# Editing a minibinder against a DUF1488 domain-containing protein

The target is a DUF1488 domain-containing protein from Alcaligenaceae.

Target sequence: MGEFAKITQAKYQDGYIRFNWKNKSENRVFEISSEALTETLGAQGSTASELLDAFERGREQITRAVEQSLNTPTDGVTELGSGDFVQN

Starting binder sequence: SRFIINQIRGVLDELEAYHDAGELSEDVLLNIIKQAKPLIHALDKVMSPSYAPFFRIQKSRLRKAKEGAENGEDKEEIFEALKNVLESFFNL

Modelled complex:
Amino acid sequence: MGEFAKITQAKYQDGYIRFNWKNKSENRVFEISSEALTETLGAQGSTASELLDAFERGREQITRAVEQSLNTPTDGVTELGSGDFVQN
Amino acid sequence: SRFIINQIRGVLDELEAYHDAGELSEDVLLNIIKQAKPLIHALDKVMSPSYAPFFRIQKSRLRKAKEGAENGEDKEEIFEALKNVLESFFNL
């Protein structure tokens, strides 16, 4: 398990990588779809191991997507998809 | 694309059919949500990244509807919420 996955407590759940994000006094929960991990973050396949490897390698992109999502926050778990990782 | 939006229309048609028949149950609502999720993900993949906040909002609405169904909240309110979410994709 990589450092980023340990810090965020990332785990595979039902086709998503679910992880925690500590923002000052608030702990938020995020999910990244397997589609986003394979299509935009370079996962080699859809197994939990392959998705977690892509999650670890994508630390910079995931950090940016999380921070940008906070500009339009949603209640509860925030689901990040392919559009959150594609830069124009 | 139009193909994915047509599939979302089919999911809405199914939802409305159950509603019109007086057979709208928690299980039906949860199954509709389960069908909608992968279509929304596929649409997110092909749309411009500028739609990302829109997709995050619709996914949040879908999650709230799922929680409402699981908690036994008013089925008519959940139906209207799901219909509005599904319809939001028709003009993309």
């Amino acid at each position: 398990m990589g450092e980023f996955a340990k810090i965020t407590q990332a785990k595979y759940q039902d086709g998503y990588i679910r992880f925690n994000w500590k923002n000052k006094s608030e702990n938020r929960v995020f999910e990244i779809s397997s589609e986003a991990l394979t299509e935009t973050l370079g996962a080699q396949g859809s197994t939990a191991s392959e998705l977690l490897d892509a999650f670890e390698r994508g630390r910079e992109q995931i950090t940016r997507a999380v921070e940008q999502s906070l500009n339009t926050p949603t209640d509860g778990v925030t689901e990040l998809g392919s559009g959150d990782f594609v830069q124009n | 694309s139009r193909f994915i939006i047509n599939q979302i229309r089919g999911v809405l048609d199914e939802l409305e059919a159950y509603h019109d028949a007086g057979e709208l149950s928690e299980d039906v609502l949860l199954n509709i949500i389960k069908q909608a999720k992968p279509l929304i993900h596929a649409l997110d993949k092909v749309m411009s990244p500028s739609y990302a906040p829109f997709f995050r909002i619709q996914k949040s609405r879908l999650r709230k509807a799922k929680e409402g169904a699981e908690n036994g909240e008013d089925k008519e309110e959940i139906f209207e919420a799901l219909k509005n979410v599904l319809e939001s994709f028709f003009n993309l």

Every structure and outcome here is a computed prediction, with nothing measured in a lab.

1. With R63M, computed binding goes down sharply, and the starting design remains the running best. Arg63, on binder helix 3, forms a salt bridge with target Glu31 and rests against Val77. Methionine offers a long nonpolar chain but no charge, and the mutant cannot be placed reliably on the target. That suggests the arginine's charged tip matters here.

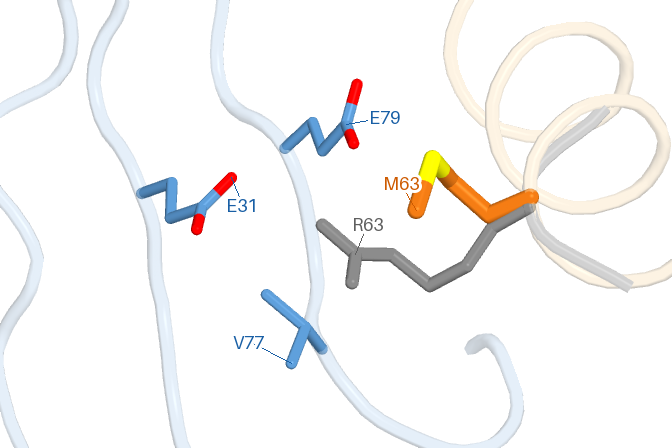
R63M laid onto the earlier design's pose, with the old side chain gray, the new one orange and target Glu31, Val77 and Glu79 blue. In every panel, a dashed line is a polar contact in that particular model; some don't hold up in repeat predictions, and the text doesn't count them.

2. K37H/K59Y gives a large predicted gain and becomes the running best. On binder helix 2, Lys37 had a salt bridge to target Glu79; His37 lies against that glutamate and hydrogen-bonds to both it and Tyr16. On helix 3, Tyr59 keeps the lysine's contact with target Glu79 and extends to Gly81, whose lack of a side chain may leave room for a ring. Binder His41 and Asp44 also gain hydrogen bonds to target Ser82. The edits come together, so neither can take the credit alone.

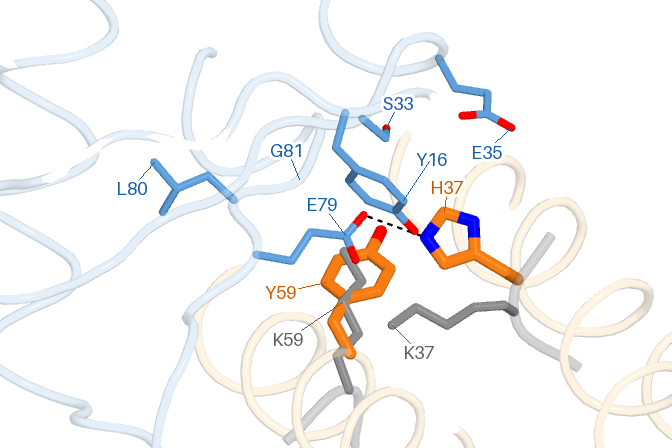
K37H/K59Y with target Tyr16, Glu79, Gly81 and their neighbours.

3. D44E ranks far lower than the running best and is dropped. Asp44, on binder helix 2, hydrogen-bonds to the backbone of target Ser82 and Gly83. Glutamate, one methylene longer, keeps only the Gly83 bond and brings its negative charge close to target Asp84. The site appears to need the shorter reach of aspartate.

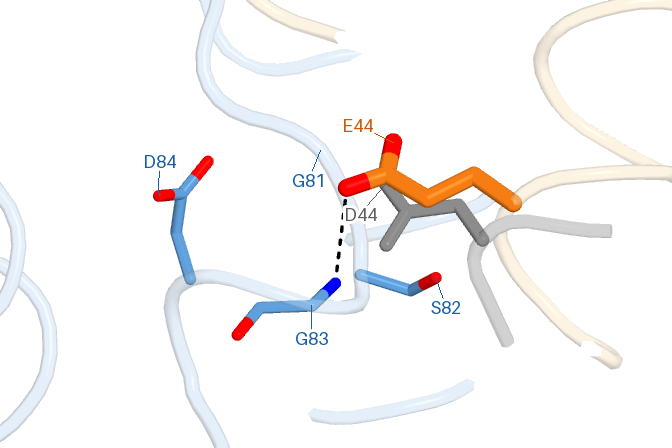
D44E beside target Gly81, Ser82, Gly83 and Asp84.

4. H37R/Y59F is predicted to diminish binding greatly, so the binder keeps His37 and Tyr59. The mutant has no dependable bound structure. Arginine replaces the compact ring that linked target Tyr16 and Glu79 with a long, flexible chain, while phenylalanine removes the hydroxyl from the ring lying over target Glu79 and Gly81. Either change, or both, could be responsible.

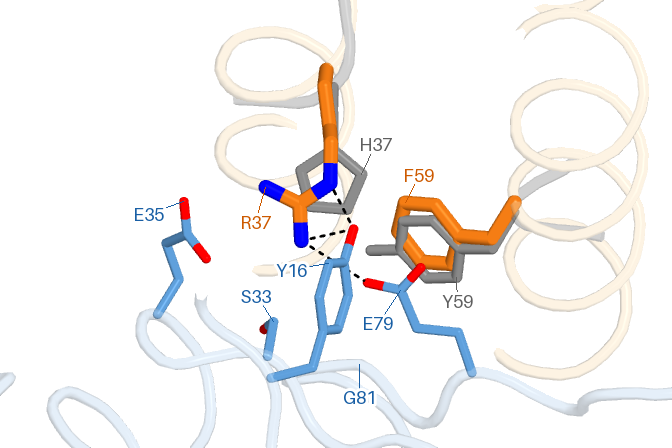
H37R/Y59F with target Tyr16, Ser33, Glu35, Glu79 and Gly81.

5. With H41S the modelled interface improves, and the edit is carried forward. His41, on binder helix 2, touched target Glu35 and Ala36 and hydrogen-bonded to Ser82 and the Ala36 backbone. Serine stays against Glu35 and bonds to target Glu39 instead. Elsewhere, binder Arg56 regains a hydrogen bond to target Thr72, and binder Lys66 pairs with target Asp14. The smaller side chain may let the helices settle a little differently.

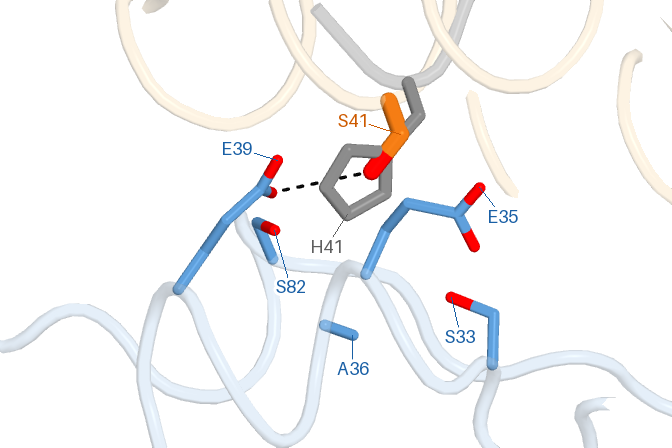
H41S among target Ser33, Glu35, Ala36, Glu39 and Ser82.

6. R56H brings a large predicted loss and is discarded. From binder helix 3, Arg56 lies against target Ser69 and Thr72, hydrogen-bonds to Thr72 and forms a salt bridge with Asp84. Histidine is shorter and mostly neutral, so it probably cannot serve all these partners, and no convincing complex emerges.

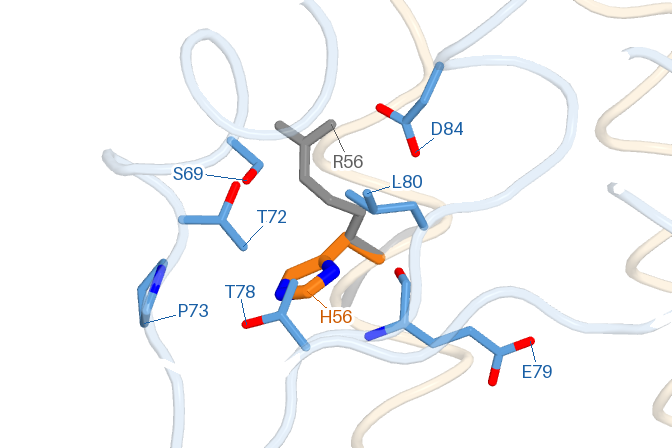
R56H superposed on the earlier pose, with target residues including Ser69, Thr72 and Asp84.

7. For Y59N, computed binding goes down steeply, and tyrosine stays. The binder's ring covered target Glu79 and Gly81, whereas the asparagine mutant's placement is uncertain. A short polar amide presumably has too little reach and surface to cover that stretch.

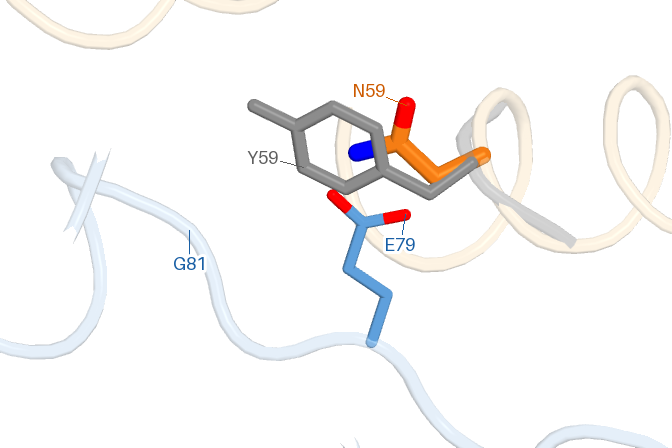
Y59N next to target Glu79 and Gly81.

8. P53G ranks much lower and is not kept. Neither proline nor glycine at this helix 3 position holds a steady contact with the target, so direct contacts do not explain the result. However, binder Ala52 comes away from target Gly83 and Asp84, and binder Ser41 from target Glu35. Exchanging a rigid residue for a very flexible one may loosen the early part of the helix.

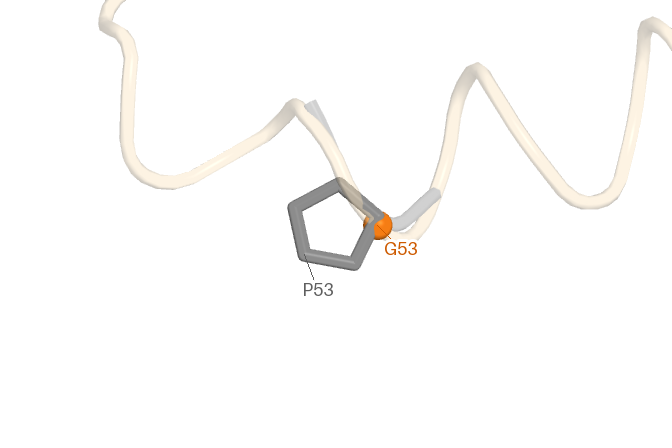
P53G with the old binder laid onto the new pose and no target residue near enough to draw.

9. Under R63Q the modelled interface deteriorates badly, leaving the running best unchanged. Binder Arg63 at this stage bridges target Glu31 and Glu79 and touches Val77, despite the like charge of target Arg18 nearby. Glutamine can hydrogen-bond but cannot form salt bridges, and the mutant finds no trustworthy docking position. Taken with methionine, this points to a need for arginine's charge, its reach or both.

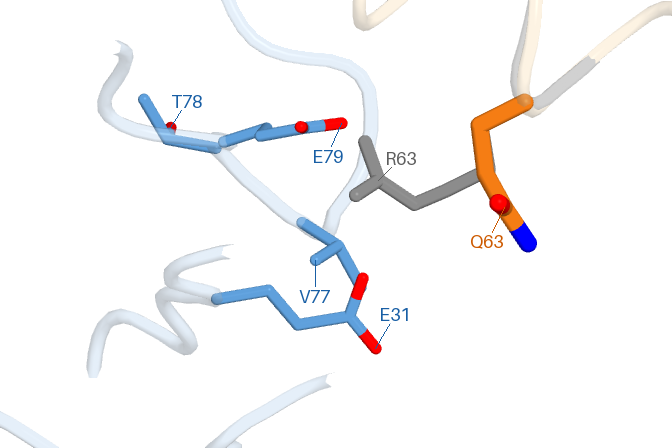
R63Q overlaid on the earlier pose beside target Glu31, Val77, Thr78 and Glu79.

10. K66M leaves computed binding about level and is not adopted. Lys66, on binder helix 3, had a salt bridge to target Asp14, while methionine makes no lasting contact. That ion pair seems to contribute little, as is common when water competes for the charges.

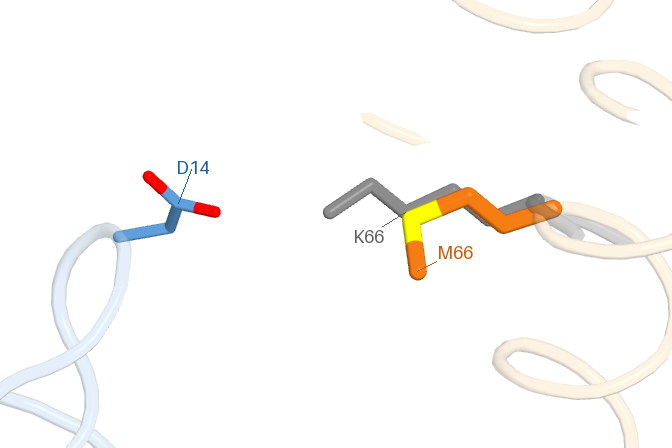
K66M near target Asp14.

11. R56P is predicted to diminish binding severely and is set aside. Proline cannot reproduce the binder arginine's hydrogen bond to target Thr72 or its salt bridge to Asp84. It also lacks the backbone NH used in helical hydrogen bonding, so it may distort helix 3. The bound arrangement is too uncertain to interpret.

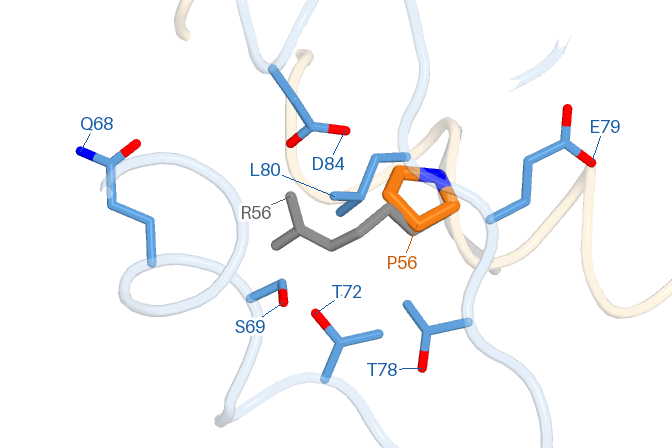
R56P placed on the earlier pose, with target Ser69, Thr72, Asp84 and surrounding residues.

12. D44A produces a large predicted loss, so aspartate is retained. Alanine removes the binder carboxylate that accepted hydrogen bonds from the backbone of target Ser82 and Gly83, and no reliable complex is modelled. Since glutamate also fares poorly, the site seems to require both this polar group and its exact placement.

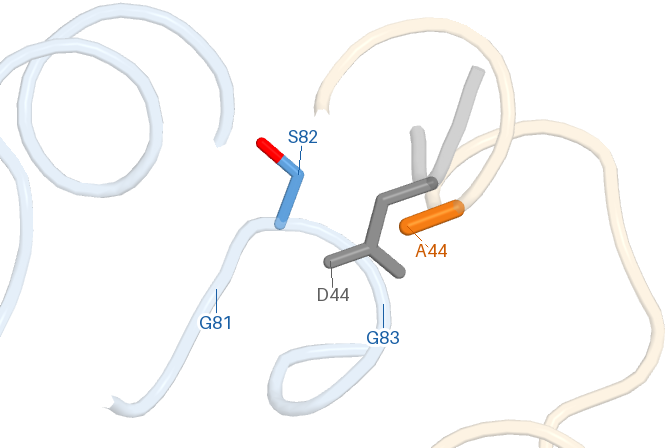
D44A beside target Gly81, Ser82 and Gly83.

13. P49Q/I57A/S60I ranks lower, and none of these helix 3 edits is kept. Binder Gln49 trades proline's packing against target Val86 for hydrogen bonds to the backbone of Gly83 and Val86. Ala57 loses isoleucine's glancing contact with target Thr72, while Ile60 reaches target Thr74, which serine was not holding. Binder Ala52 and Arg56 also lose some packing. The new contacts apparently do not repay the losses, though no single edit can be blamed.

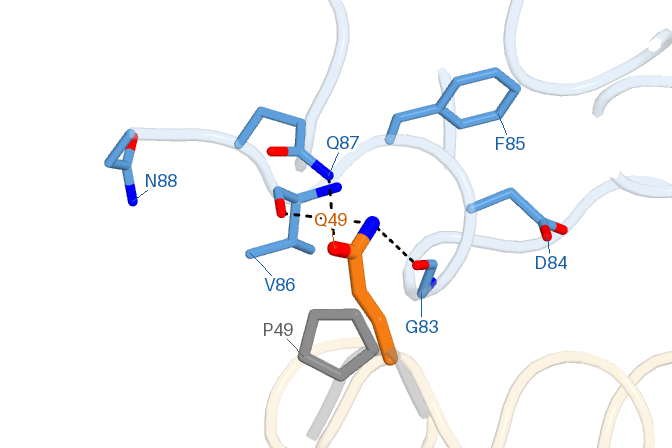
P49Q with the target stretch from Gly83 to Asn88, including Val86.

14. With R56I, computed binding goes far down, and the binder keeps Arg56. Isoleucine offers hydrophobic bulk but nothing to pair with target Asp84 or hydrogen-bond to Thr72, and the mutant has no well-defined position on the target. Alongside histidine and proline, it suggests that this site depends on a long, positively charged hydrogen-bond donor.

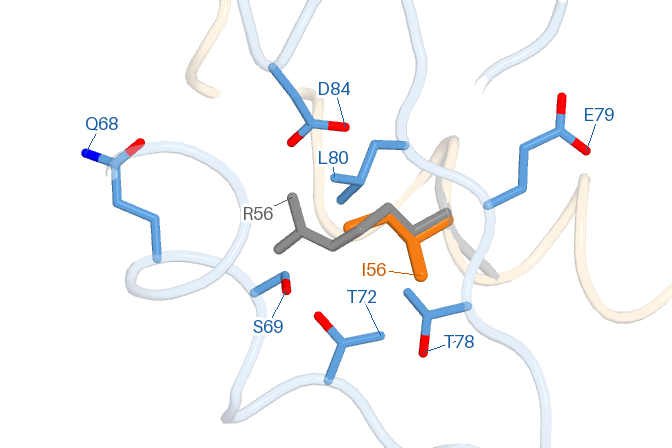
R56I superposed on the earlier pose, near target Ser69, Thr72, Leu80 and Asp84.

15. For D44A/Y59W/S60G the modelled interface deteriorates greatly, and the running best stands. No credible docking remains. D44A, which removes the binder's hydrogen bonds to target Ser82 and Gly83, is very damaging alone and could account for this. We therefore learn little about the larger ring at binder position 59 or the helix-weakening glycine beside it.

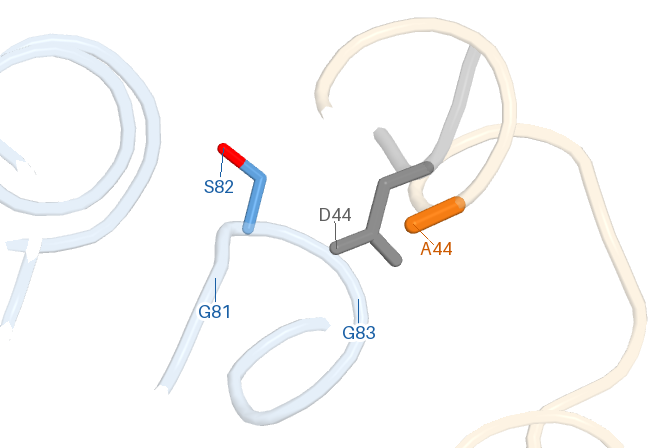
The D44A edit of this mutant, with target Gly81, Ser82 and Gly83.

16. K45H is predicted to boost binding and joins the running best. On binder helix 2, histidine sits against target Glu39 and Ser82 just as lysine did, and binder Arg56 loses its packing against target Thr72. The contacts do not explain the gain. One possibility is that the less flexible histidine costs less to hold in place.

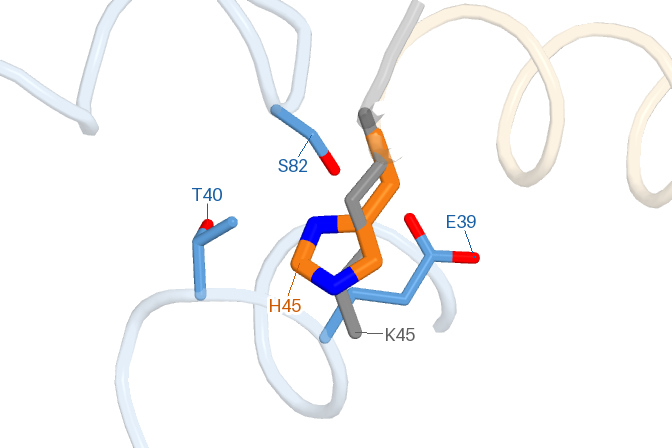
K45H with target Glu39, Thr40 and Ser82.

17. Y59R ranks about the same, so Tyr59 stays in the binder. Arginine gives up target Gly81 but still lies along Glu79, adding a hydrogen bond to its backbone and a salt bridge to target Asp84. Meanwhile, binder Ser41 loses target Glu35 and Glu39, which may offset those additions. Position 59 thus need not be aromatic; compared with asparagine, what tyrosine and arginine share is reach.

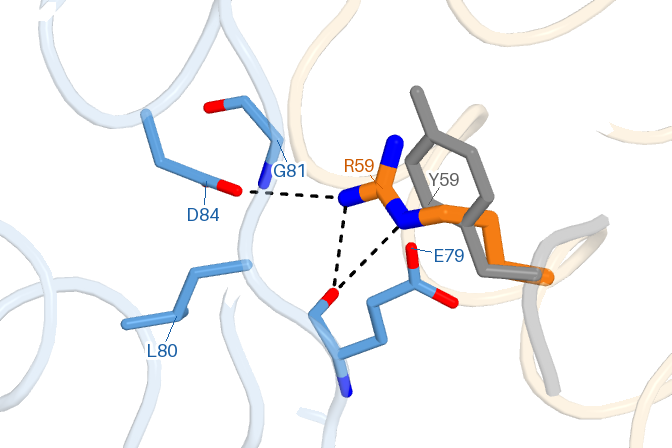
Y59R alongside target Glu79, Leu80, Gly81 and Asp84.

18. D27E/Q35R/E70K yields a predicted gain, and all three edits are carried forward. Binder positions 27 and 35, on helix 2, have no persistent target contact before or after. Lys70, on helix 3, only grazes target Asp14, and binder His45 picks up target Thr40. These small changes hardly explain the result. A more positive binder may suit this acidic surface, but the edits are not tested separately.

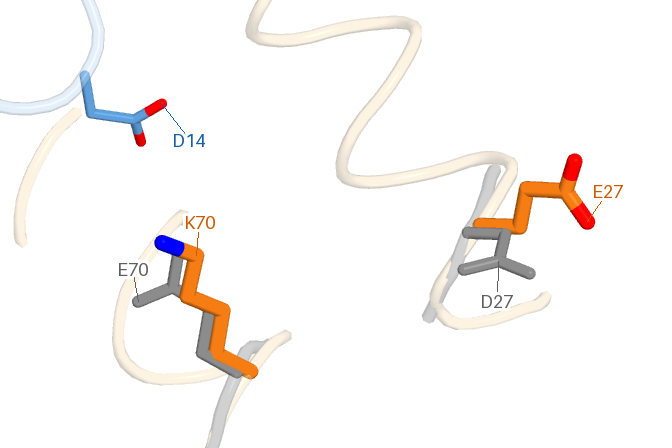
E70K and D27E, with target Asp14.

19. D44P/R56Q/R63Y sends computed binding far down and is not kept. The binder loses the side chains that bonded to the target's Ser82 and Gly83 backbone, engaged Thr72 and Asp84, and leaned on Val77. Proline may also bend helix 2. The mutant cannot be docked with confidence, which fits the sensitivity of each position but does not show which edit costs most.

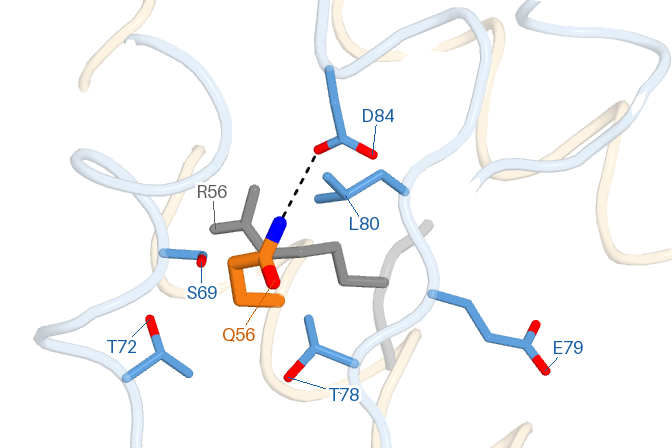
R56Q with target Ser69, Thr72, Asp84 and nearby residues.

The best design overall is mutant 18, which carries D27E/Q35R/K37H/H41S/K45H/K59Y/E70K. It ranks far higher than the starting design, and its interface is predicted with confidence.

Final binder sequence: SRFIINQIRGVLDELEAYHDAGELSEEVLLNIIKRAHPLISALDHVMSPSYAPFFRIQYSRLRKAKEGAKNGEDKEEIFEALKNVLESFFNL

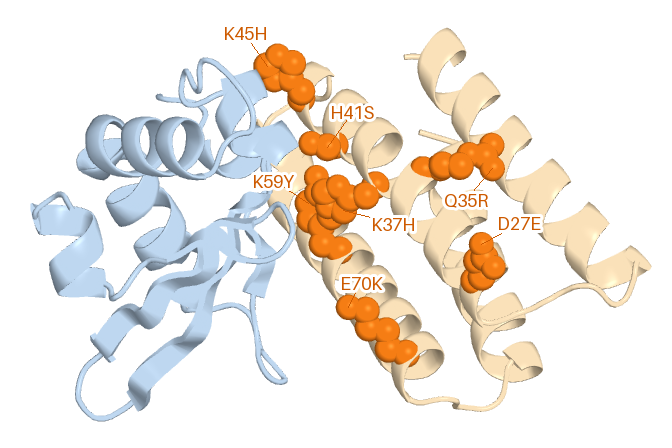
The whole final complex, with the target pale blue, the binder pale orange and side chains that differ from the start as orange spheres.

Against this target, the predictions favor two helices presenting precisely placed polar groups to a largely acidic surface. The clearest requirements are binder Asp44, a short carboxylate for the backbone of target Ser82 and Gly83, and binder Arg56, a long cation linking target Thr72 and Asp84. Binder Arg63 is also favored, although its earlier salt bridges are absent from the final model, where it only rests against target Val77. Position 59 appears to need a side chain long enough to lie along target Glu79, with tyrosine and arginine serving about equally.

Around these, the predictions favor a small hydroxyl at binder position 41 and histidine at 45, both facing target Glu39. Binder His37, linking target Tyr16 and Glu79, is supported only together with Tyr59, and extra positive charge at the periphery only as part of a combined edit. The salt bridge from binder Lys66 looks dispensable.

The changes to avoid, on these predictions, are lengthening or removing the binder's Asp44 carboxylate, putting neutral residues at 56 or 63, shortening 59 to asparagine, and replacing Pro53 with glycine, even though that proline makes no steady contact with the target.